Interviewer: The target is a DUF2267 domain-containing protein from Devosia, possibly one domain of it. Its sequence: MTRHSPFDAAIDDGNIWLKATAEKLHLDDSRLAYPALRAALHALRDRLPPEAAVHLSAQLPMIVRGLFFEGWKMAGKPTPDNTVEEFCERLAGELPPNYQRNPKMVAEAVFDVVWQKLDPGETAKVIDHFPKGLRQLWPSIARRESA
The binder is an 80-residue minibinder, and it starts as: MKKKKKFSKKERKKKEEFLKELEEELEKYKELQKDFEEWVKENPGGDEELYKRIRKWFKDYIEFLEELIKYIEKELKESQ

Modelled complex:
Amino acid sequence: MTRHSPFDAAIDDGNIWLKATAEKLHLDDSRLAYPALRAALHALRDRLPPEAAVHLSAQLPMIVRGLFFEGWKMAGKPTPDNTVEEFCERLAGELPPNYQRNPKMVAEAVFDVVWQKLDPGETAKVIDHFPKGLRQLWPSIARRESA
Amino acid sequence: MKKKKKFSKKERKKKEEFLKELEEELEKYKELQKDFEEWVKENPGGDEELYKRIRKWFKDYIEFLEELIKYIEKELKESQ
């Protein structure tokens, strides 16, 4: 008997995250959200100490967790970004040329998806690692709970 | 500043517990990696590009876990 359930479910979860990201970015085709989701998750991952990144990842579905850790190296982490401009420039470096949404919109959309889908307490811990100037990328309600 | 760290008893215990969790996670994902390859064989008409991405994600995550485990083991050894 062929068993589809665990990997089919994992793929479905990945598509759910792509669809959510596309909705926040107002993209008609969820496949167009893939580069945005990837770039924002990598920028988020890299802004966190490795232990914090692992703790956050425990809440991610298998496919999204795999995407989160794709190509990750411990050297130079957390990244030193303190301003929205610095963070967004790093994120933009992973977006395709001429991507249809600017990096700040991408960060805000994906961070909103992360907040909506993950445990609020775990998200608050993630936000605590962000300098004050970067916390504006997170939904305002998520920032209150990180207090 | 690069410095030899001395952990409190509580901090050391937390790090040892996290190390054990990582080792269990590593074993879990090595098993999932093998299960994935068997599943792919049973689904030969599937999305080959997606399978390539998933295969790379398994490889990268396992390598990350191995690297982090080594790092924590080194910290614990140097702190006594």
């Amino acid at each position: 008997m062929t068993r589809h359930s665990p990997f089919d479910a994992a793929i479905d979860d990945g598509n759910i995250w792509l669809k959510a990201t596309a909705e926040k970015l107002h993209l008609d085709d969820s496949r167009l959200a893939y580069p945005a989701l990837r770039a924002a998750l990598h920028a988020l991952r890299d802004r966190l100490p490795p232990e914090a990144a692992v703790h956050l990842s425990a809440q991610l579905p298998m496919i999204v967790r795999g995407l989160f850790f794709e190509g990750w190296k411990m050297a130079g982490k957390p990244t030193p970004d303190n301003t929205v401009e610095e963070f967004c420039e790093r994120l933009a470096g992973e977006l395709p040329p001429n991507y249809q949404r600017n990096p700040k919109m991408v960060a805000e959309a994906v961070f909103d998806v992360v907040w909506q889908k993950l445990d609020p307490g775990e998200t608050a811990k993630v936000i605590d690692h962000f300098p004050k100037g970067l916390r504006q990328l997170w939904p305002s309600i998520a920032r209150r709970e990180s207090a | 500043m690069k410095k030899k760290k001395k952990f409190s008893k509580k901090e050391r215990k937390k790090k040892e517990e996290f190390l054990k969790e990582l080792e269990e996670e590593l074993e879990k994902y090595k098993e999932l990696q093998k299960d994935f390859e068997e599943w792919v064989k049973e689904n030969p008409g599937g999305d080959e590009e997606l399978y390539k991405r998933i295969r790379k994600w398994f490889k990268d995550y396992i390598e990350f876990l191995e690297e982090l485990i080594k790092y924590i083991e080194k910290e614990l050894k140097e702190s006594q």
Which part of the target is in play?

Designer: Mostly a greasy helical surface: F7, I11, Y34, P50, V54, A58, M62, I63, G66, L67 and F69, with charges at D8, E51 and R65, and H55 among them. S5 and the stretch from E70 to M74 add loop contacts. Every structure and outcome we discuss is computed, and no experiment has confirmed any of it. The starting binder has no modelled pose firm enough to say what its residues touch.

Interviewer: The first variant has two changes in the binder's helix 2, F to S at position 64 and Y to I at position 71. The old contacts are unknown. Does the pair improve or worsen binding to the target?

Designer: It worsens it, by the prediction, so the start remains the running best. The new contacts can't be read either. Serine is small and polar where phenylalanine is large and greasy, which may cost some grip, but the two changes aren't separated.

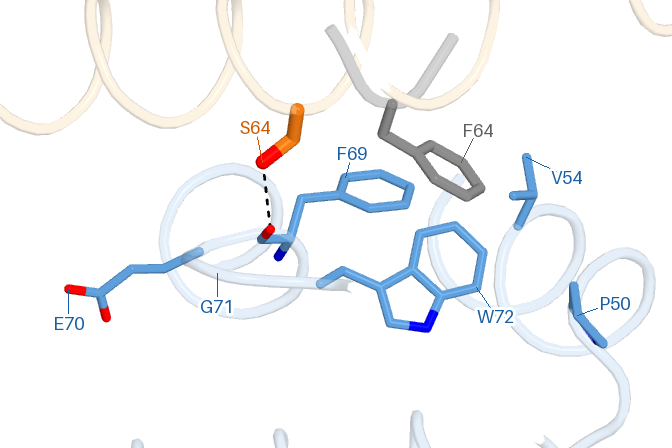
F to S at position 64, with target residues P50, V54, F69, E70, G71 and W72; the old side chain is gray, the new one orange and the target blue. In every panel, a dashed line is a polar contact in that particular model; some don't hold up in repeat predictions, and the text doesn't count them.

Interviewer: From the same start, W to M at position 39 in helix 1 and L to F at position 68 in helix 2. Again, nothing reliable is known of what W39 and L68 touch. Tighter or looser?

Designer: Looser, as predicted, and the start stands. The model still settles on no clear pose, so the contacts offer no explanation.

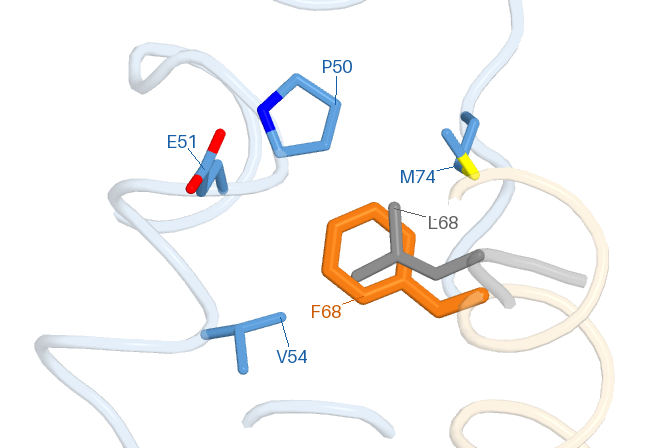
L to F at position 68, near target residues P50, E51, V54 and M74.

Interviewer: Now both changes are leucine to methionine in helix 2, at positions 50 and 68, with the old contacts still unresolved. What outcome would you anticipate?

Designer: A predicted decline, so neither change is kept. Methionine is greasy too, so polarity isn't the issue, and with the pose still uncertain I can't say what is.

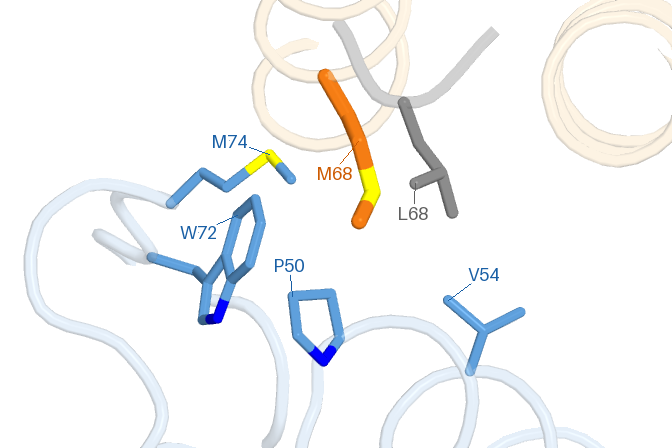
L to M at position 68, near target residues P50, V54, W72 and M74.

Interviewer: Next, F to L at position 36 in helix 1 and I to T at position 54 in helix 2. Their partners on the target are unknown. Better or worse?

Designer: Worse, in the model's estimate, and the running best is unchanged. Threonine is more polar than isoleucine, a possible handicap on a greasy surface, though no dependable contacts back that up.

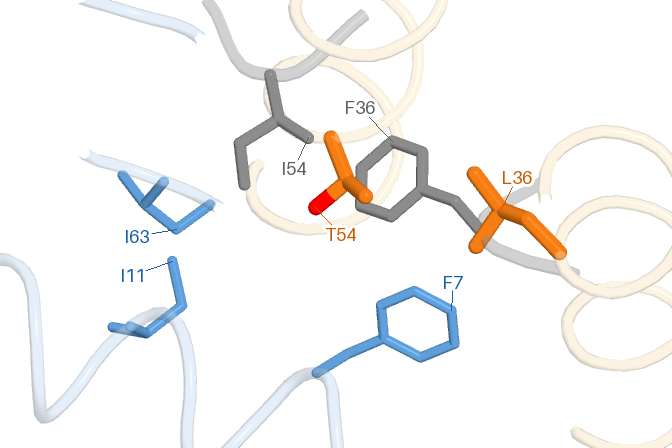
I to T at position 54 and F to L at position 36, with target residues F7, I11 and I63.

Interviewer: Position 39 again, this time W to S, together with E to I at position 67 in helix 2. What either residue touches is still unclear. Tighter or looser?

Designer: Looser, on the computed ranking; the start is kept. Serine gives up the whole aromatic ring, which may matter, but the change at 67 came along with it.

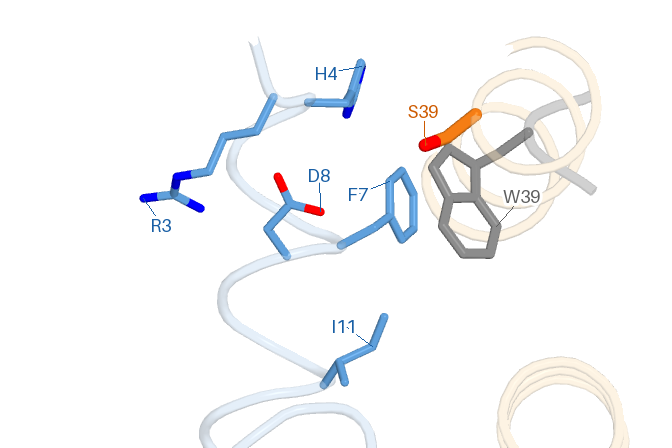
W to S at position 39, with target residues R3, H4, F7, D8 and I11.

Interviewer: Suppose L becomes M at position 22 in helix 1 and F becomes L at position 64, old contacts unknown. What would you expect?

Designer: A decline is predicted, and both changes are dropped. Leucine keeps position 64 greasy but loses the ring. Whether that is the cause can't be told from so loose a model.

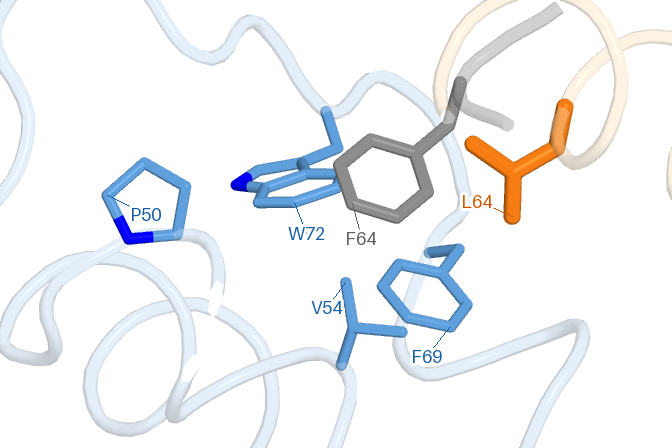
F to L at position 64, near target residues P50, V54, F69 and W72.

Interviewer: And R to L at position 53 with F to A at position 64, both in helix 2 and both without known contacts? Does that help or hurt?

Designer: It hurts, according to the prediction, so the start holds. Alanine leaves little side chain at 64 to cover a greasy surface, a plausible cost. Nothing here judges the change at 53 by itself.

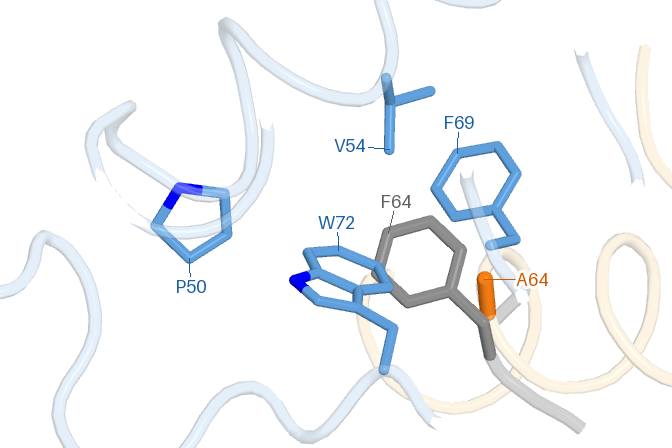
F to A at position 64, near target residues P50, V54, F69 and W72.

Interviewer: Then N to F at position 43, in the loop between the helices, and L to E at position 50. The old contacts remain unreadable. Tighter or looser?

Designer: Looser, the model suggests, and nothing carries forward. Glutamate puts a charge where there was a greasy side chain, which may be unwelcome, but no trustworthy pose shows it.

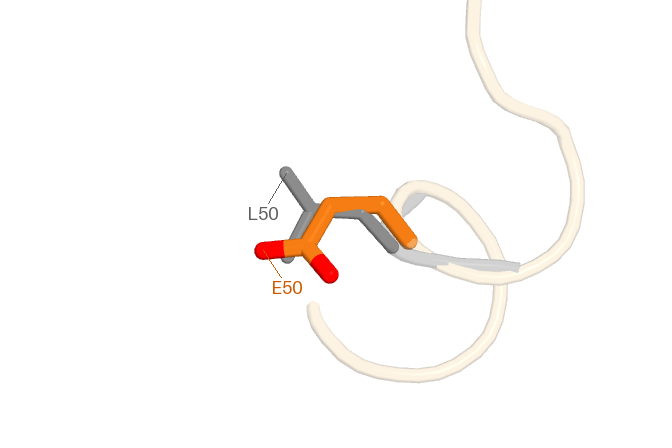
L to E at position 50, with the old binder laid onto the new pose; no target residue is close enough to be drawn.

Interviewer: Still from the start, W to Y at position 39 and Y to G at position 61 in helix 2. Neither old residue has a known contact. What do you anticipate?

Designer: A large predicted improvement, and this pair becomes the running best. Contacts can now be read: Y39 lies against target S5, F7 and D8 and hydrogen-bonds to D8, while G61 only grazes F69. Tyrosine offers both a ring and a polar hydroxyl, which likely suits that mixed patch. How much G61 contributes is unknown.

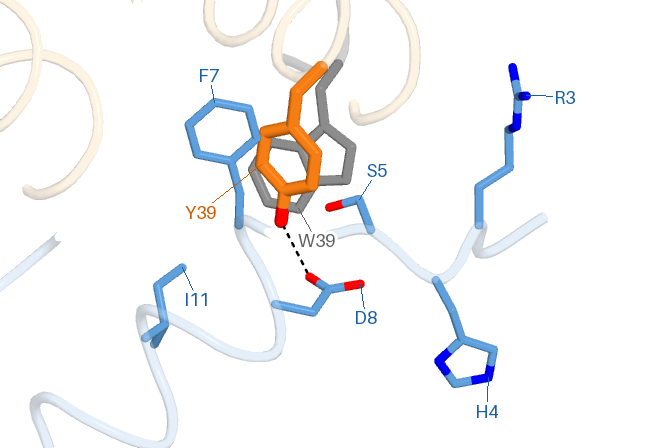
W to Y at position 39, with target residues R3, H4, S5, F7, D8 and I11.

Interviewer: On that new running best, F to H at position 36 and L to A at position 68. F36 packs against target F7, and L68 against P50 and M74. Improvement or not?

Designer: No, it is predicted to be worse, so both are left out. H36 stays on F7, but A68 keeps only M74. Elsewhere, R53 loses Y34, while E21 gains H55 and sits near the like charge of E51. Alanine's smaller size probably explains the lost P50 contact.

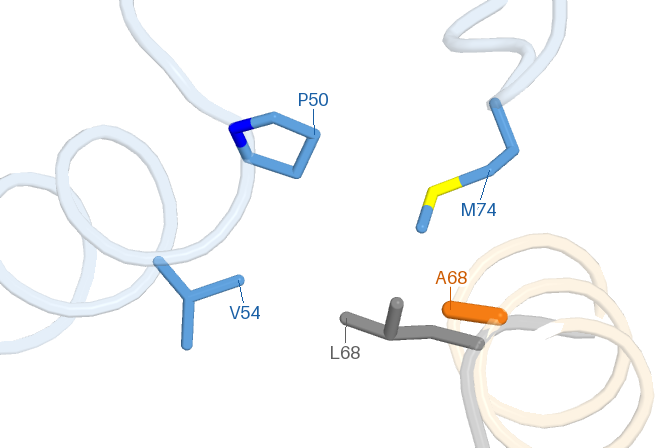
L to A at position 68, with target residues P50, V54 and M74.

Interviewer: F to H at position 36 again, now with E to L at position 25 in helix 1. E25 forms a salt bridge with target R65, and F36 packs on F7. Tighter or looser?

Designer: Looser, by prediction; the running best stays. L25 merely brushes V54, R65 and F69, H36 still meets F7, and Y39 loses its hydrogen bond to D8. An uncharged leucine can't replace the salt bridge, a likely part of the cost.

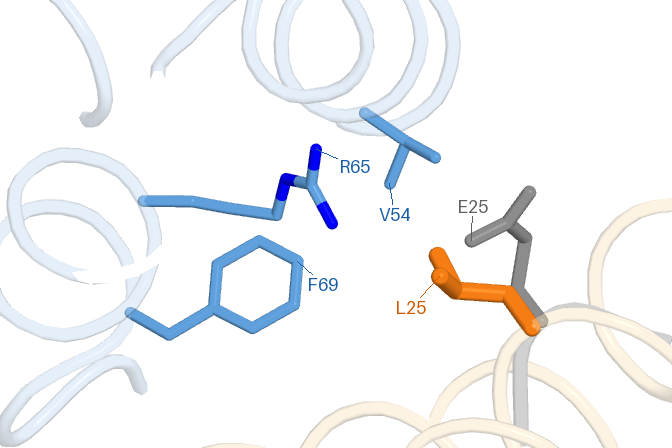
E to L at position 25, with target residues V54, R65 and F69.

Interviewer: In helix 2, F to Y at position 64 and L to E at position 68. F64 touches target W72, K73 and M74; L68 touches P50 and M74. Which outcome would you anticipate?

Designer: A steep predicted decline, and neither is adopted. The model no longer gives a dependable pose, so neither residue has contacts to report. A charge at 68, facing P50 and M74, is a reasonable suspect, though tyrosine at 64 isn't cleared.

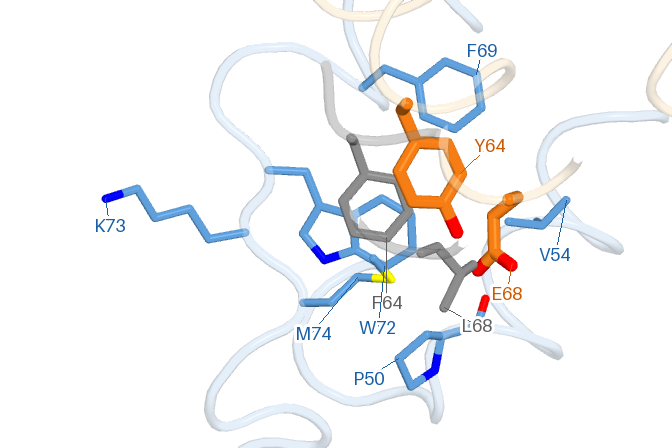
F to Y at position 64 and L to E at position 68, with target residues P50, V54, F69, W72, K73 and M74.

Interviewer: S to T at position 8, in a loop near the start of the binder, plus F to H at position 36. S8 has no steady contact, and F36 rests on F7. Better or worse?

Designer: Much worse, as computed, so the running best is untouched. T8 still meets nothing steadily and H36 remains on F7, but Y39 loses its hydrogen bond to D8. Those contacts don't fully explain so large a drop.

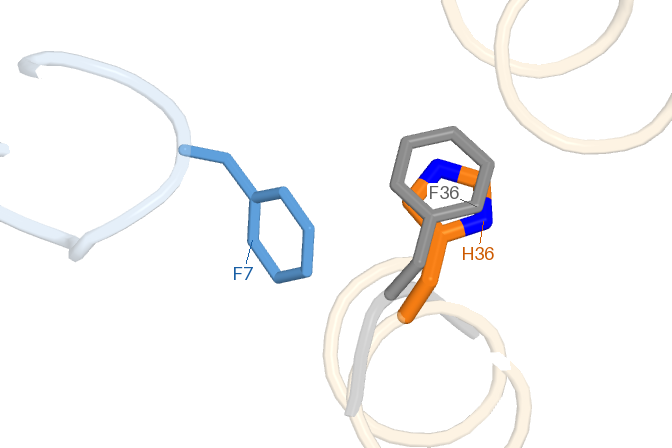
F to H at position 36, with target residue F7.

Interviewer: G to D at position 45, in the loop between the helices, and R to L at position 53. G45 has no steady contact, while R53 packs on target Y34. Tighter or looser?

Designer: Tighter, the prediction says, and this pair joins the running best. Yet D45 gains no steady contact, and L53 only skims Y34 and E70. The contacts don't account for the gain, and the two changes can't be told apart.

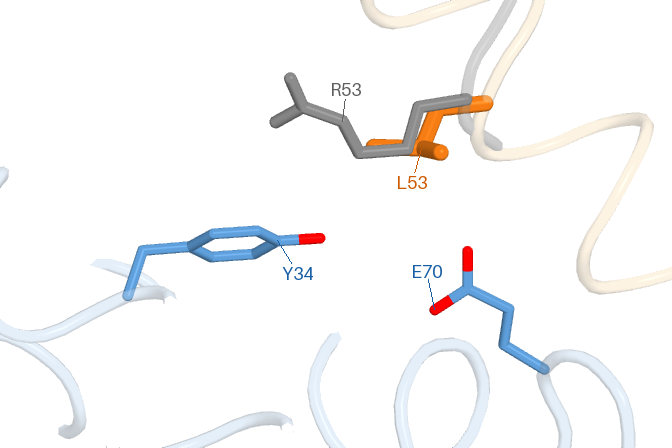
R to L at position 53, with target residues Y34 and E70.

Interviewer: From this updated running best, F to L at position 18 in helix 1 and Y to F at position 71. F18 packs on target E51 and V54, and Y71 on M74. What would you expect?

Designer: A severe predicted loss, so both are rejected. The pose becomes unreliable and the contacts of both residues can't be read. Each change is modest, removing a ring at 18 and a hydroxyl at 71, and I can't say which matters more.

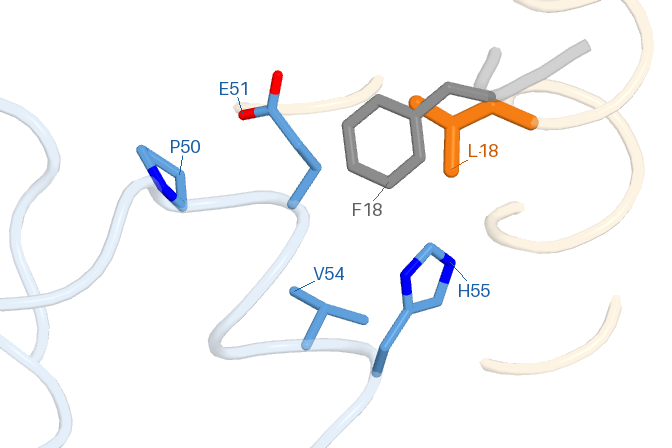
F to L at position 18, with target residues P50, E51, V54 and H55.

Interviewer: F to H at position 36 once more, with W to I at position 57 in helix 2. F36 sits on F7, and W57 covers I63, G66, L67 and E70. Does it improve or worsen binding?

Designer: It worsens it greatly, in the model's view, and the running best is kept. I57 holds I63 and G66 but drops L67 and E70, probably because it is smaller. H36 keeps F7. Y39 loses D8 altogether and I54 loses I63, despite new contacts from F58 to F7 and M62 and from F64 to F69.

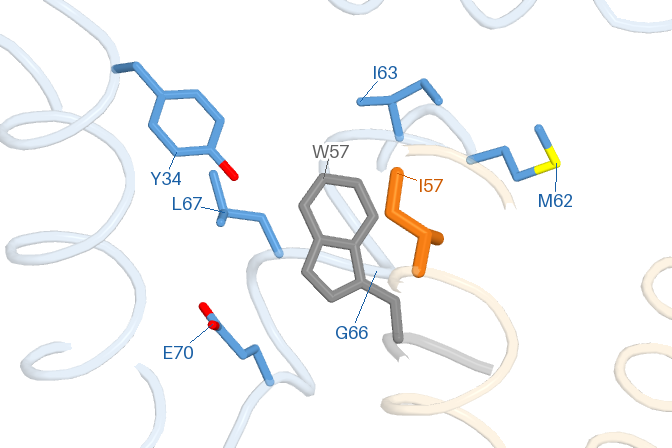
W to I at position 57, with target residues Y34, M62, I63, G66, L67 and E70.

Interviewer: E to L at position 25 returns, alongside Y to H at position 29 in helix 1. E25 pairs with target R65, and Y29 packs on F69. Tighter or looser?

Designer: Far looser, by prediction, and neither is kept. L25 only grazes V54 and F69, so the charge pairing with R65 is gone, a likely cost. H29 stays on F69, which also gains F64 and L65 of the binder, but Y39 no longer packs on D8.

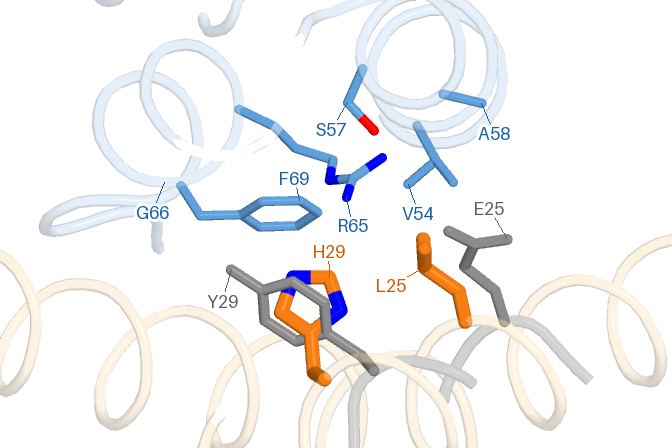
Y to H at position 29 and E to L at position 25, with target residues V54, S57, A58, R65, G66 and F69.

Interviewer: Where does that leave the overall best?

Designer: It is the start with four changes, W to Y at 39, Y to G at 61, G to D at 45 and R to L at 53, and it is predicted to bind far better than the start: MKKKKKFSKKERKKKEEFLKELEEELEKYKELQKDFEEYVKENPDGDEELYKLIRKWFKDGIEFLEELIKYIEKELKESQ

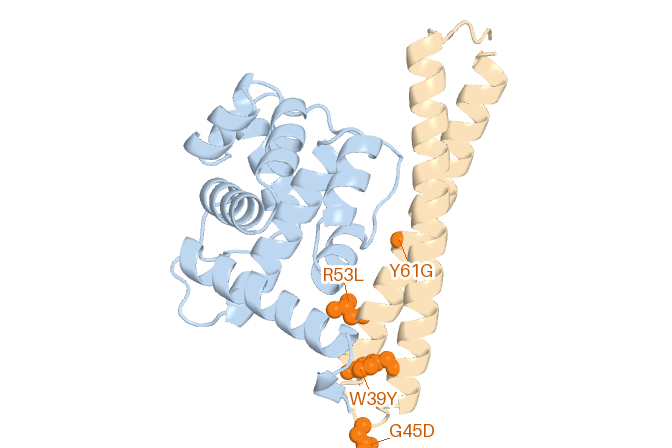
The whole complex, target pale blue and binder pale orange, with the side chains that differ from the start as orange spheres.

Interviewer: What does this target want from a binder?

Designer: The predictions favor two helices with large greasy side chains over its greasy surface. In helix 1, F18 covers E51 and V54, L22 covers V54, Y29 meets F69, L32 meets M62 and F36 meets F7. In helix 2, L50 reaches I11, I54 reaches I63, W57 spans I63 to E70, F64 lies on W72, K73 and M74, L68 on P50 and M74, and Y71 on M74.

Polar groups belong at particular spots: Y39 by D8, E25 opposite R65, E21 bonded to H55 despite nearby E51, and D60 bonded to the backbone of G71.

As for what to avoid, every replacement tried at 64 (S, L, A, Y) and at 68 (F, M, A, E) is predicted to do worse, as are histidine at 36 and leucine at 25 each time they appear. All of these came in pairs, so the blame is shared. Leucine at 53 falls in one pair and rises in another, so its value depends on its company or remains unproven. Contacts aren't the whole story either: histidine at 36 keeps its hold on F7 in every variant where the pose can be read, and each of those still ranks lower.